# A minibinder on the helical face of an eL8/eL30/eS12/Gadd45 domain

The surface covered by the binder was a mostly helical patch, with leucines and a phenylalanine at its center and basic side chains around its rim. It belonged to a ribosomal protein eL8/eL30/eS12/Gadd45 domain-containing protein from Bacillota.

Target sequence: MSKRDKVLSLIGLAMKAGKCVSGETMTESETKSGKAKFVIVAGDASENTKKKFGDMCKFYKVPFCFYGDKDTLGHAMGKEFRASLAILDEGFADGIQRELKNREDIA

Starting binder, 72 residues: EPPLPPLFDPDKDPLFAGEDYDDPELQRDLAEIKDFLRRTGAYSPAEMAQLDAYLARQRERAEARKAAEAGQ

The two are predicted to dock like this:
């Protein structure tokens, strides 16, 4: 456990501050309303779910990524399995995106 | 009147639970996250205070666990 998952930590912190919603219904609603600033879809979500959120986020111009898995995303938020979530705060959204970019550089 | 209910539950929340609080890598990660939260305004000062209290509680739990193990 030498490498902390800062992405999961930031998601959990956003949830605690009321700046994150999860589940397909809430994630979809916040993406369409313009409140979602960044969307994360579990890497092991179904192909239908990935296509749905990918197309939706592109249409509404919300940044998104595929990351983690349903179990770890749910656990980070103190929930059970969650295939999707929306970050509602630009600060958290920017921080999470920066951390994901850092991981791409490592690869 | 308190404006914020408790954000964290040390007994239920997984955030940084079970960590080795003497690990300098953990302390560096915590410092970076707190600095980020302050710089961006992502957490208010009240939210930051609650986070600090939560982390202190989790450290106490980890130290108590170590003390219990050493007492065996």
């Amino acid at each position: 456990m030498s490498k902390r998952d800062k992405v999961l930590s930031l998601i959990g912190l956003a949830m605690k501050a009321g700046k994150c919603v999860s589940g397909e219904t809430m994630t979809e609603s916040e993406t369409k309303s313009g409140k979602a600033k960044f969307v994360i879809v579990a890497g092991d979500a179904s192909e239908n779910t990935k296509k749905k959120f990918g197309d939706m986020c592109k249409f509404y111009k919300v940044p998104f990524c595929f990351y983690g898995d349903k179990d770890t995303l749910g656990h980070a938020m103190g929930k059970e399995f969650r295939a999707s979530l929306a970050i509602l705060d630009e600060g958290f959204a920017d921080g999470i995106q920066r951390e994901l970019k850092n991981r791409e550089d490592i690869a | 009147e308190p404006p914020l209910p408790p954000l964290f539950d040390p007994d239920k929340d997984p955030l940084f639970a079970g960590e080795d609080y003497d690990d300098p890598e953990l302390q560096r990660d915590l410092a970076e996250i707190k600095d980020f939260l302050r710089r961006t305004g992502a957490y208010s000062p009240a939210e930051m205070a609650q986070l600090d209290a939560y982390l202190a509680r989790q450290r106490e739990r980890a130290e108590a666990r170590k003390a219990a193990e050493a007492g065996q």

The binder's long N-terminal loop reached target R4, S9, K16 and H75, while helix 1 and the following loop stretched from target K6 across L10, L13 and F92. Each trial made substitutions in the template, the best binder so far. All structures and binding effects here were computed and would need confirming by experiment.

## The binder loop and the target's basic rim

Trial 1 made L15S+E19Q+E25Y. Binder L15 had lain against target S9 and G12, E19 had formed a salt bridge with target R4, and E25 had no lasting contact. The variant ranked far worse, and no reliable binding mode emerged. Losing a nonpolar contact and a charge pair together may have unmoored the loop.

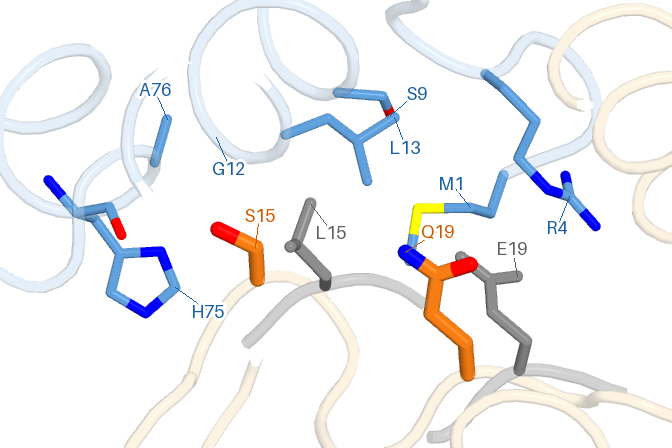
L15S and E19Q overlaid on the template pose near target R4, S9 and G12, with old side chains gray, new ones orange and target residues blue. Dashes in these pictures mark polar contacts in a single prediction; some don't hold up in repeat predictions, and the text doesn't count them.

In trial 2, F16S+L26W replaced a loop phenylalanine touching target S9 and a helix 1 leucine touching target R4. Computed binding fell steeply, leaving the binder's placement uncertain. Serine may have removed support from the loop, or tryptophan may have fitted poorly beside the arginine.

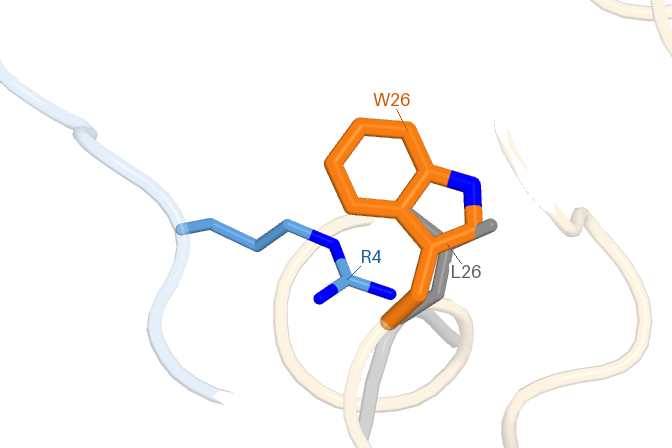
L26W beside target R4, overlaid on the template pose.

Trial 3, E19P+L26V, altered two neighbors of target R4, one pairing with its charge and the other resting against it. It ranked far below the template, with no dependable pose. Proline removes the charge and restricts the backbone, and valine favors helices less than leucine does, so either could have contributed.

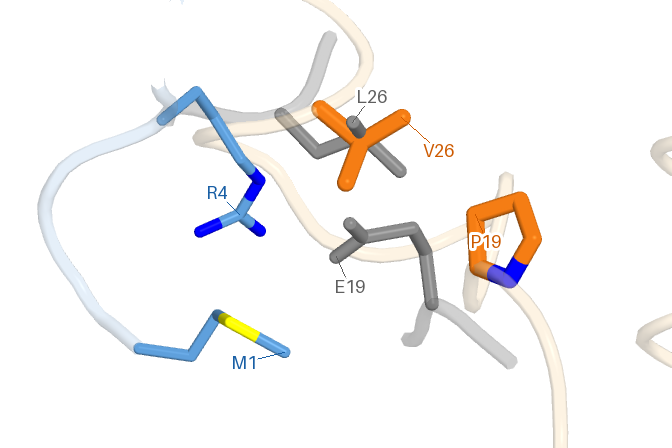
E19P and L26V near target M1 and R4, overlaid on the template pose.

Trial 4 introduced P14E+L26Y+A62D. Binder P14 had rested on target H75 and L26 on target R4, while A62 in helix 2 had no steady partner. Computed binding went up, and this variant became the template. Binder E14 kept the histidine contact and added a hydrogen bond, and F16 now reached target L13. Neither Y26 nor D62 held a steady contact. The new hydrogen bond was a plausible cause, although the three substitutions were not separated.

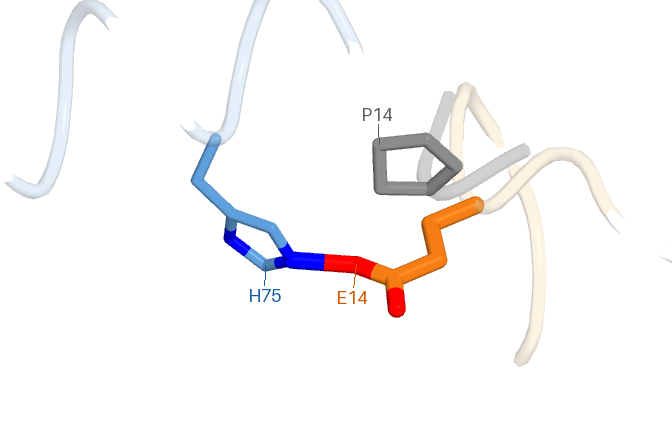
P14E beside target H75.

## Around target L13 and K16

Trial 5 combined D13P+I33Y+L51Y. Binder D13 had paired with target K16, I33 in helix 1 had grazed target S9, L10 and L13, and L51 in helix 2 had leaned on target L13. The result ranked far worse and could not be placed with confidence. The acidic partner of the lysine was gone, and two tyrosines may have crowded the nonpolar center.

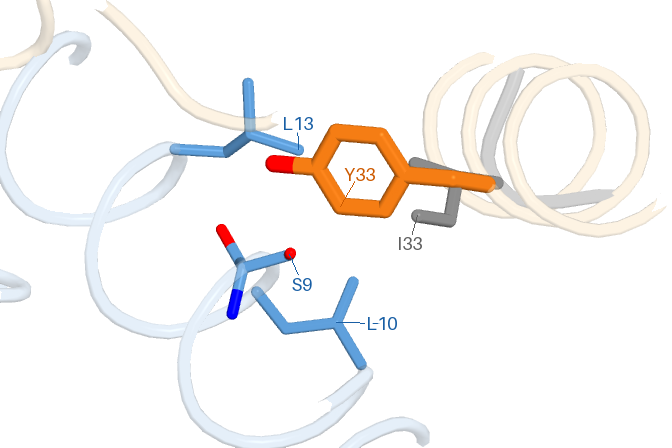
I33Y near target S9, L10 and L13, overlaid on the template pose.

Trial 6 made L15W+E19L in the loop, where L15 had touched target S9, G12 and L13, and E19 had touched target R4. Computed binding dropped sharply, and no convincing complex was predicted. Tryptophan may have been too large for the leucine's site, and leucine at position 19 offered the arginine no polar partner.

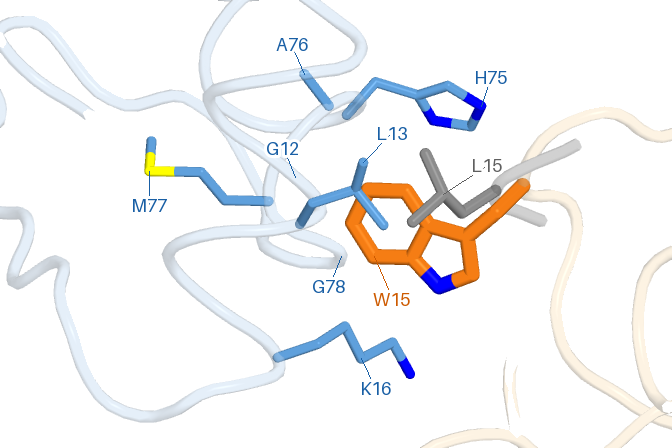
L15W with target G12, L13, K16 and H75 through G78.

In trial 7, L15Y+E25N+D29S changed the same leucine, the noncontacting E25, and D29, a helix 1 salt-bridge partner of target K6. The variant ranked far worse. Binder Y15 touched target G12 and K16 and hydrogen-bonded to the backbone of target A76, M77 and G78. Binder I33 gained target K6, but S29 lost it, and E14 stopped resting on target H75. The new hydrogen bonds apparently did not repay the contacts given up.

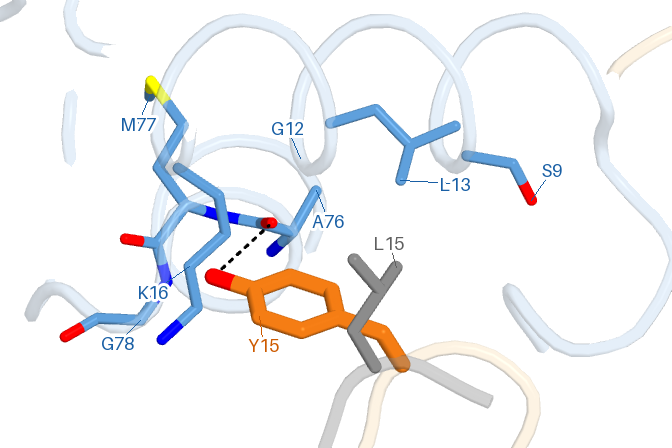
L15Y among target G12, K16, A76, M77 and G78.

Trial 8 tested D13K+E14L+A42F. The two acids had engaged target K16 and H75, respectively. Binder A42, just past helix 1, had touched target F92 and made a backbone hydrogen bond to target K19. Computed binding went far down, with no trustworthy pose. Lysine facing lysine, the loss of a hydrogen-bonding group and extra bulk at position 42 were all possible causes.

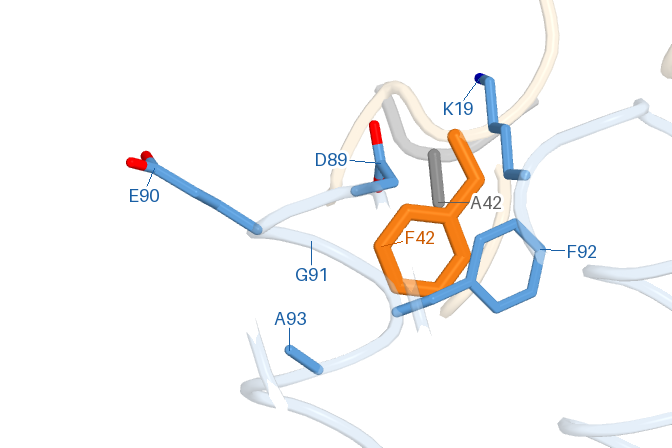
A42F near target K19, G91 and F92, overlaid on the template pose.

## Helix 1 and its flanking loops

Trial 9, D29E+I33M, lengthened the acid paired with target K6 and replaced the isoleucine that skimmed target S9, L10 and L13. It ranked about the same, so the template was kept. Binder E29 paired with target R4 instead, M33 settled against target L10 and L13, and L7 met target K16. The added packing may have been offset by the change of salt-bridge partner.

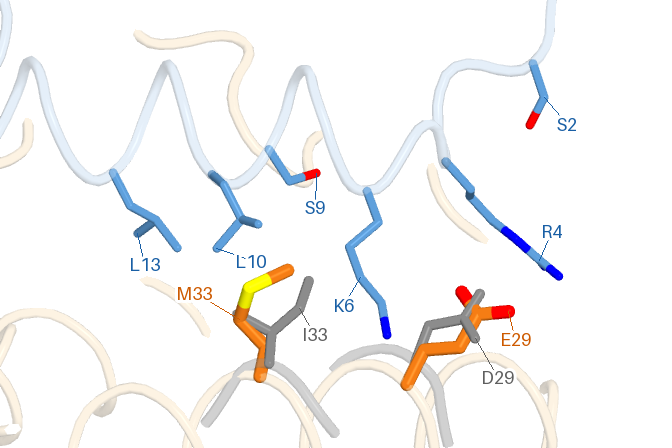
I33M and D29E with target R4, K6, L10 and L13.

Trial 10 made L15Q+Y43F. Binder L15 had covered target S9, G12 and L13. Y43, between the binder's helices, had contacted target L13, A17 and F92 and hydrogen-bonded to that leucine's backbone. Computed binding went down. Binder Q15 exchanged its packing for a hydrogen bond to the target S9 backbone, F43 kept only its packing against target L13 and A17, and L51 lost target L13. Either the leucine's nonpolar surface or the tyrosine's hydroxyl could have been the costlier loss.

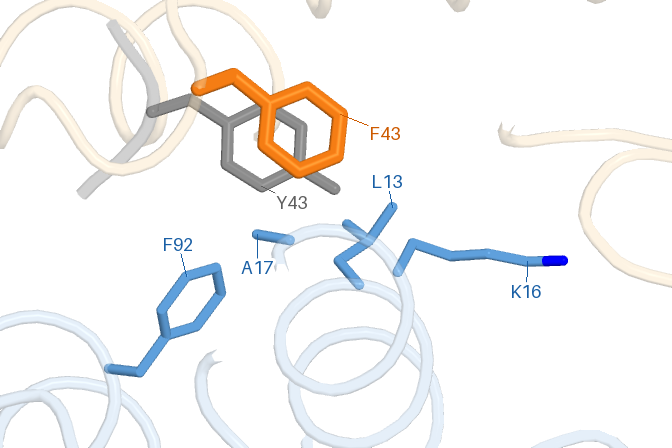
Y43F among target L13, K16, A17 and F92.

In trial 11, D29R+F36V+Y43M replaced an acid paired with target K6, the ring lying across target L10, G91, F92 and G95, and the same tyrosine. The design ranked far worse and had no well-defined pose. Removing both rings probably stripped much of the nonpolar interface, while arginine brought positive charge to a basic rim.

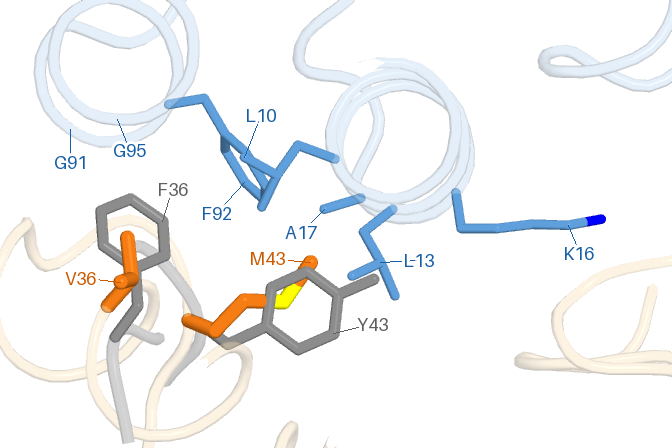
Y43M and F36V near target L10, L13 and F92, overlaid on the template pose.

Trial 12 returned to the long loop with L7V+A17R+E19R. Binder L7 had brushed target K16, binder A17 had no regular partner, and E19 had lain against target R4. Computed binding fell a long way. Binder V7 and R17 made backbone hydrogen bonds to target K16 and R4, respectively, but both new arginines sat near the positive charge of target R4. Binder E14 left target H75 for target L8 and S9, and F8 lost target L13, suggesting that repulsion had rearranged the loop.

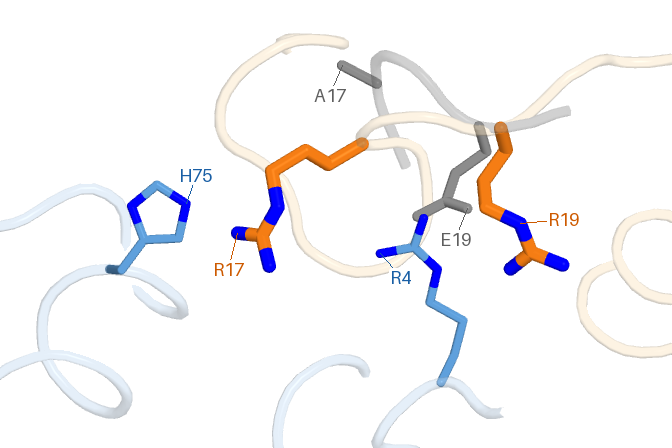
E19R and A17R with target R4 and H75.

Trial 13 made L7W+L15V+F36V, changing the light contact with target K16, the leucine over target S9, G12 and L13, and the ring spanning target L10, G91, F92 and G95. It ranked far worse, and the binder shifted. Binder V15 retained only target S9, and V36 only target L10 and F92. Although W7 made a backbone hydrogen bond to target K16, binder F8 and E14 lost their packing, and E32 approached the like-charged target E99. The valines were probably too short to fill the vacated sites.

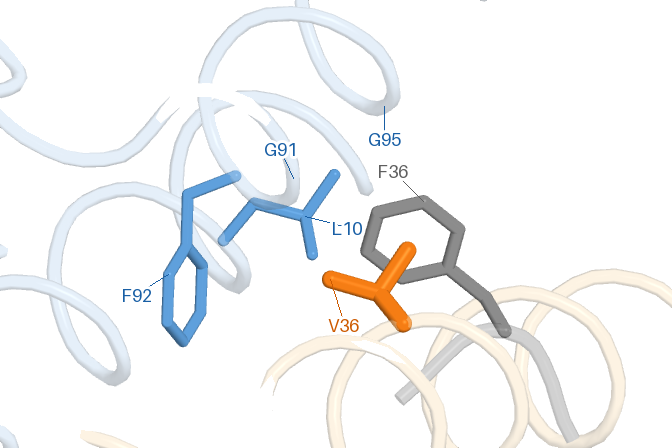
F36V with target L10, G91, F92 and G95.

Trial 14, E19Q+E25M, neutralized one glutamate touching target R4 and another without steady contacts. Computed binding was essentially unchanged, and the template stayed. Binder Q19 lay against target K3 and hydrogen-bonded to its backbone, M25 grazed target R4, and D29 lost its salt bridge to target K6. Tolerance of E19Q here pointed toward L15S as the likelier problem in trial 1, though the backgrounds differed.

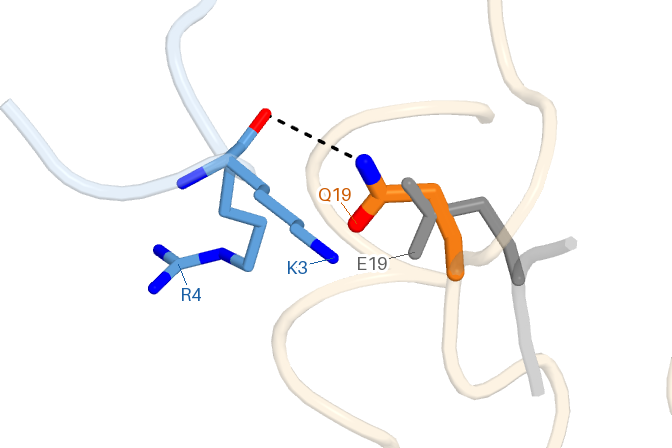
E19Q beside target K3 and R4.

## The ends of the patch, at target K6 and F92

Trial 15 paired A17D+L37I, at a loop position with no stable contact and a helix 1 leucine touching target F92. The variant ranked worse. Binder D17 found no partner and I37 still touched target F92, but F36 lost target L10 and gained target D94. The β-branched isoleucine may have nudged the neighboring ring away from the nonpolar center.

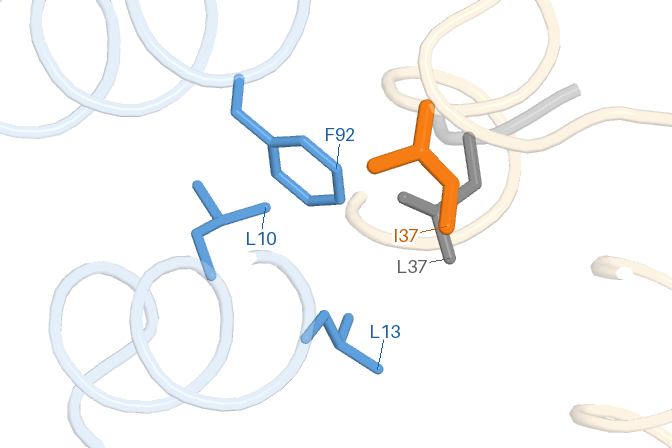
L37I with target L10, L13 and F92.

Trial 16 made D29Y+A42V. Binder D29 had formed a salt bridge with target K6, and A42 had touched target F92 while its backbone bonded to target K19. Computed binding rose sharply, and both substitutions entered the template. Binder Y29 lay along target R4, D5 and K6, hydrogen-bonding to the backbone of the latter two and to target S9. Binder V42 kept alanine's contacts and added target G91, and L37 reached target L13. Tyrosine's broad ring and hydroxyl seemed to suit the polar rim, and valine may have filled a small gap, but their shares could not be separated.

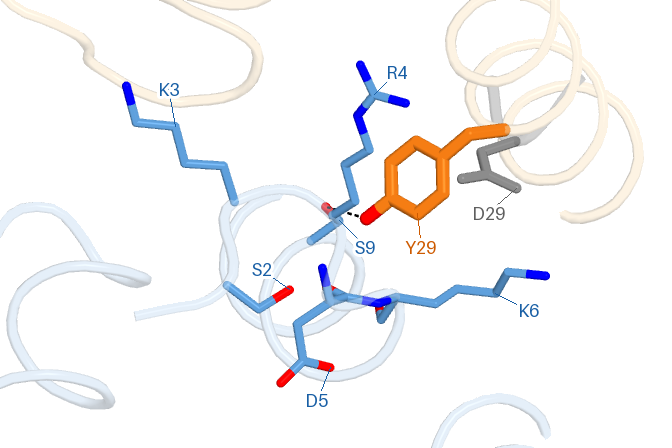
D29Y with target R4, D5, K6 and S9.

Trial 17 introduced G18A+Y26L+V42M. Binder G18 had no steady contact, Y26 by now rested on target R4, and V42 met target K19, G91 and F92. The variant ranked far worse. Binder L26 still touched target R4 and M42 added target D89, yet E19 lost its salt bridge to target R4 and Y29 its packing against target D5. These modest changes did not readily explain so large a fall. Binder A18, though out of contact, may have restricted the loop.

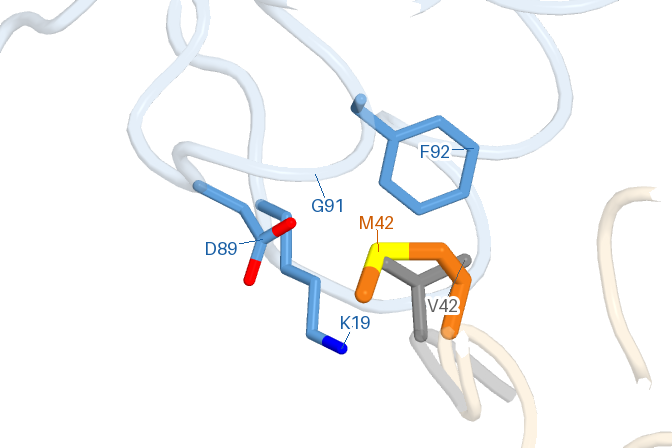
V42M with target K19, D89, G91 and F92.

In trial 18, E14Y+V42I replaced the glutamate hydrogen-bonded to target H75 and the valine against target G91 and F92. Computed binding went down steeply. Binder Y14 only brushed the histidine, and I42 kept its packing without the backbone bond to target K19. Binder E32 also lost its salt bridge to target K6, and L37 its contact with target L13. Losing polar anchors on separate edges probably loosened the fit.

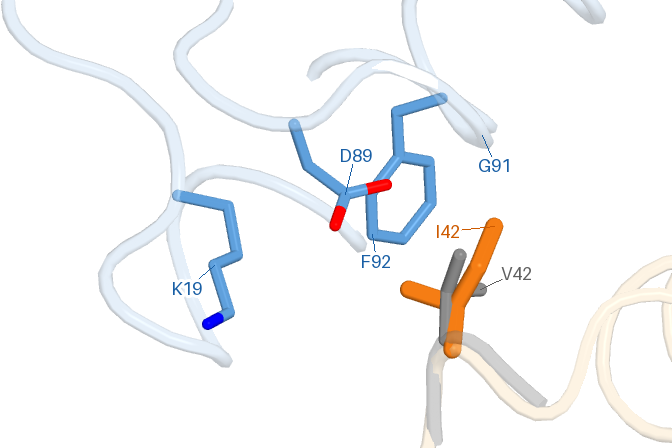
V42I with target K19, D89, G91 and F92.

## The whole interface

The best design came from trial 16. It carried P14E+L26Y+D29Y+A42V+A62D and ranked far better than the start, with a confidently predicted interface.

Final binder: EPPLPPLFDPDKDELFAGEDYDDPEYQRYLAEIKDFLRRTGVYSPAEMAQLDAYLARQRERDEARKAAEAGQ

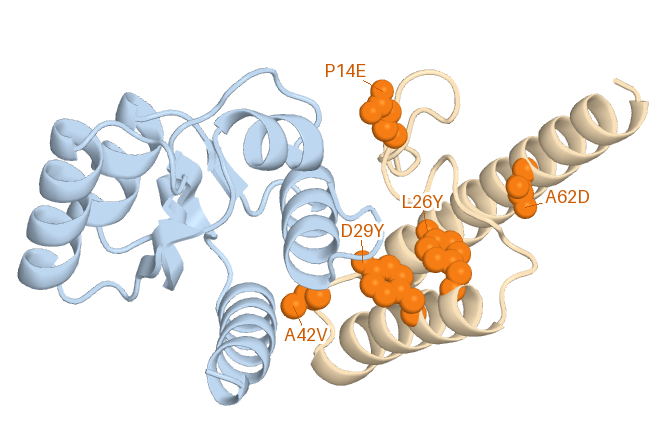
The final complex, with the target pale blue, the binder pale orange and side chains that differ from the start as orange spheres.

The predictions favored a nonpolar center held by polar contacts at the rim. Binder F8, L15, F16, F36, L37, Y43 and L51 together covered target L10, L13 and F92. Leucine at 15, phenylalanine at 36 and a hydrogen-bonding tyrosine at 43 were preferred, since every variant replacing them ranked lower, though always alongside other substitutions. At the rim, the favored design had tyrosine at 29 against target R4 through K6, another at 26 beside target R4, glutamate at 14 for target H75, and a compact valine at 42 with its backbone bonded to target K19. Acids at binder 13, 19, 23 and 32 complemented target K16, R4 and K6, although glutamine was tolerated at 19.

The predictions disfavored designs that added positive charge near the basic rim, shrank the central rings, or put anything larger than valine at 42. New contacts alone did not ensure better computed binding, which rose when the nonpolar center and most polar anchors also stayed in place.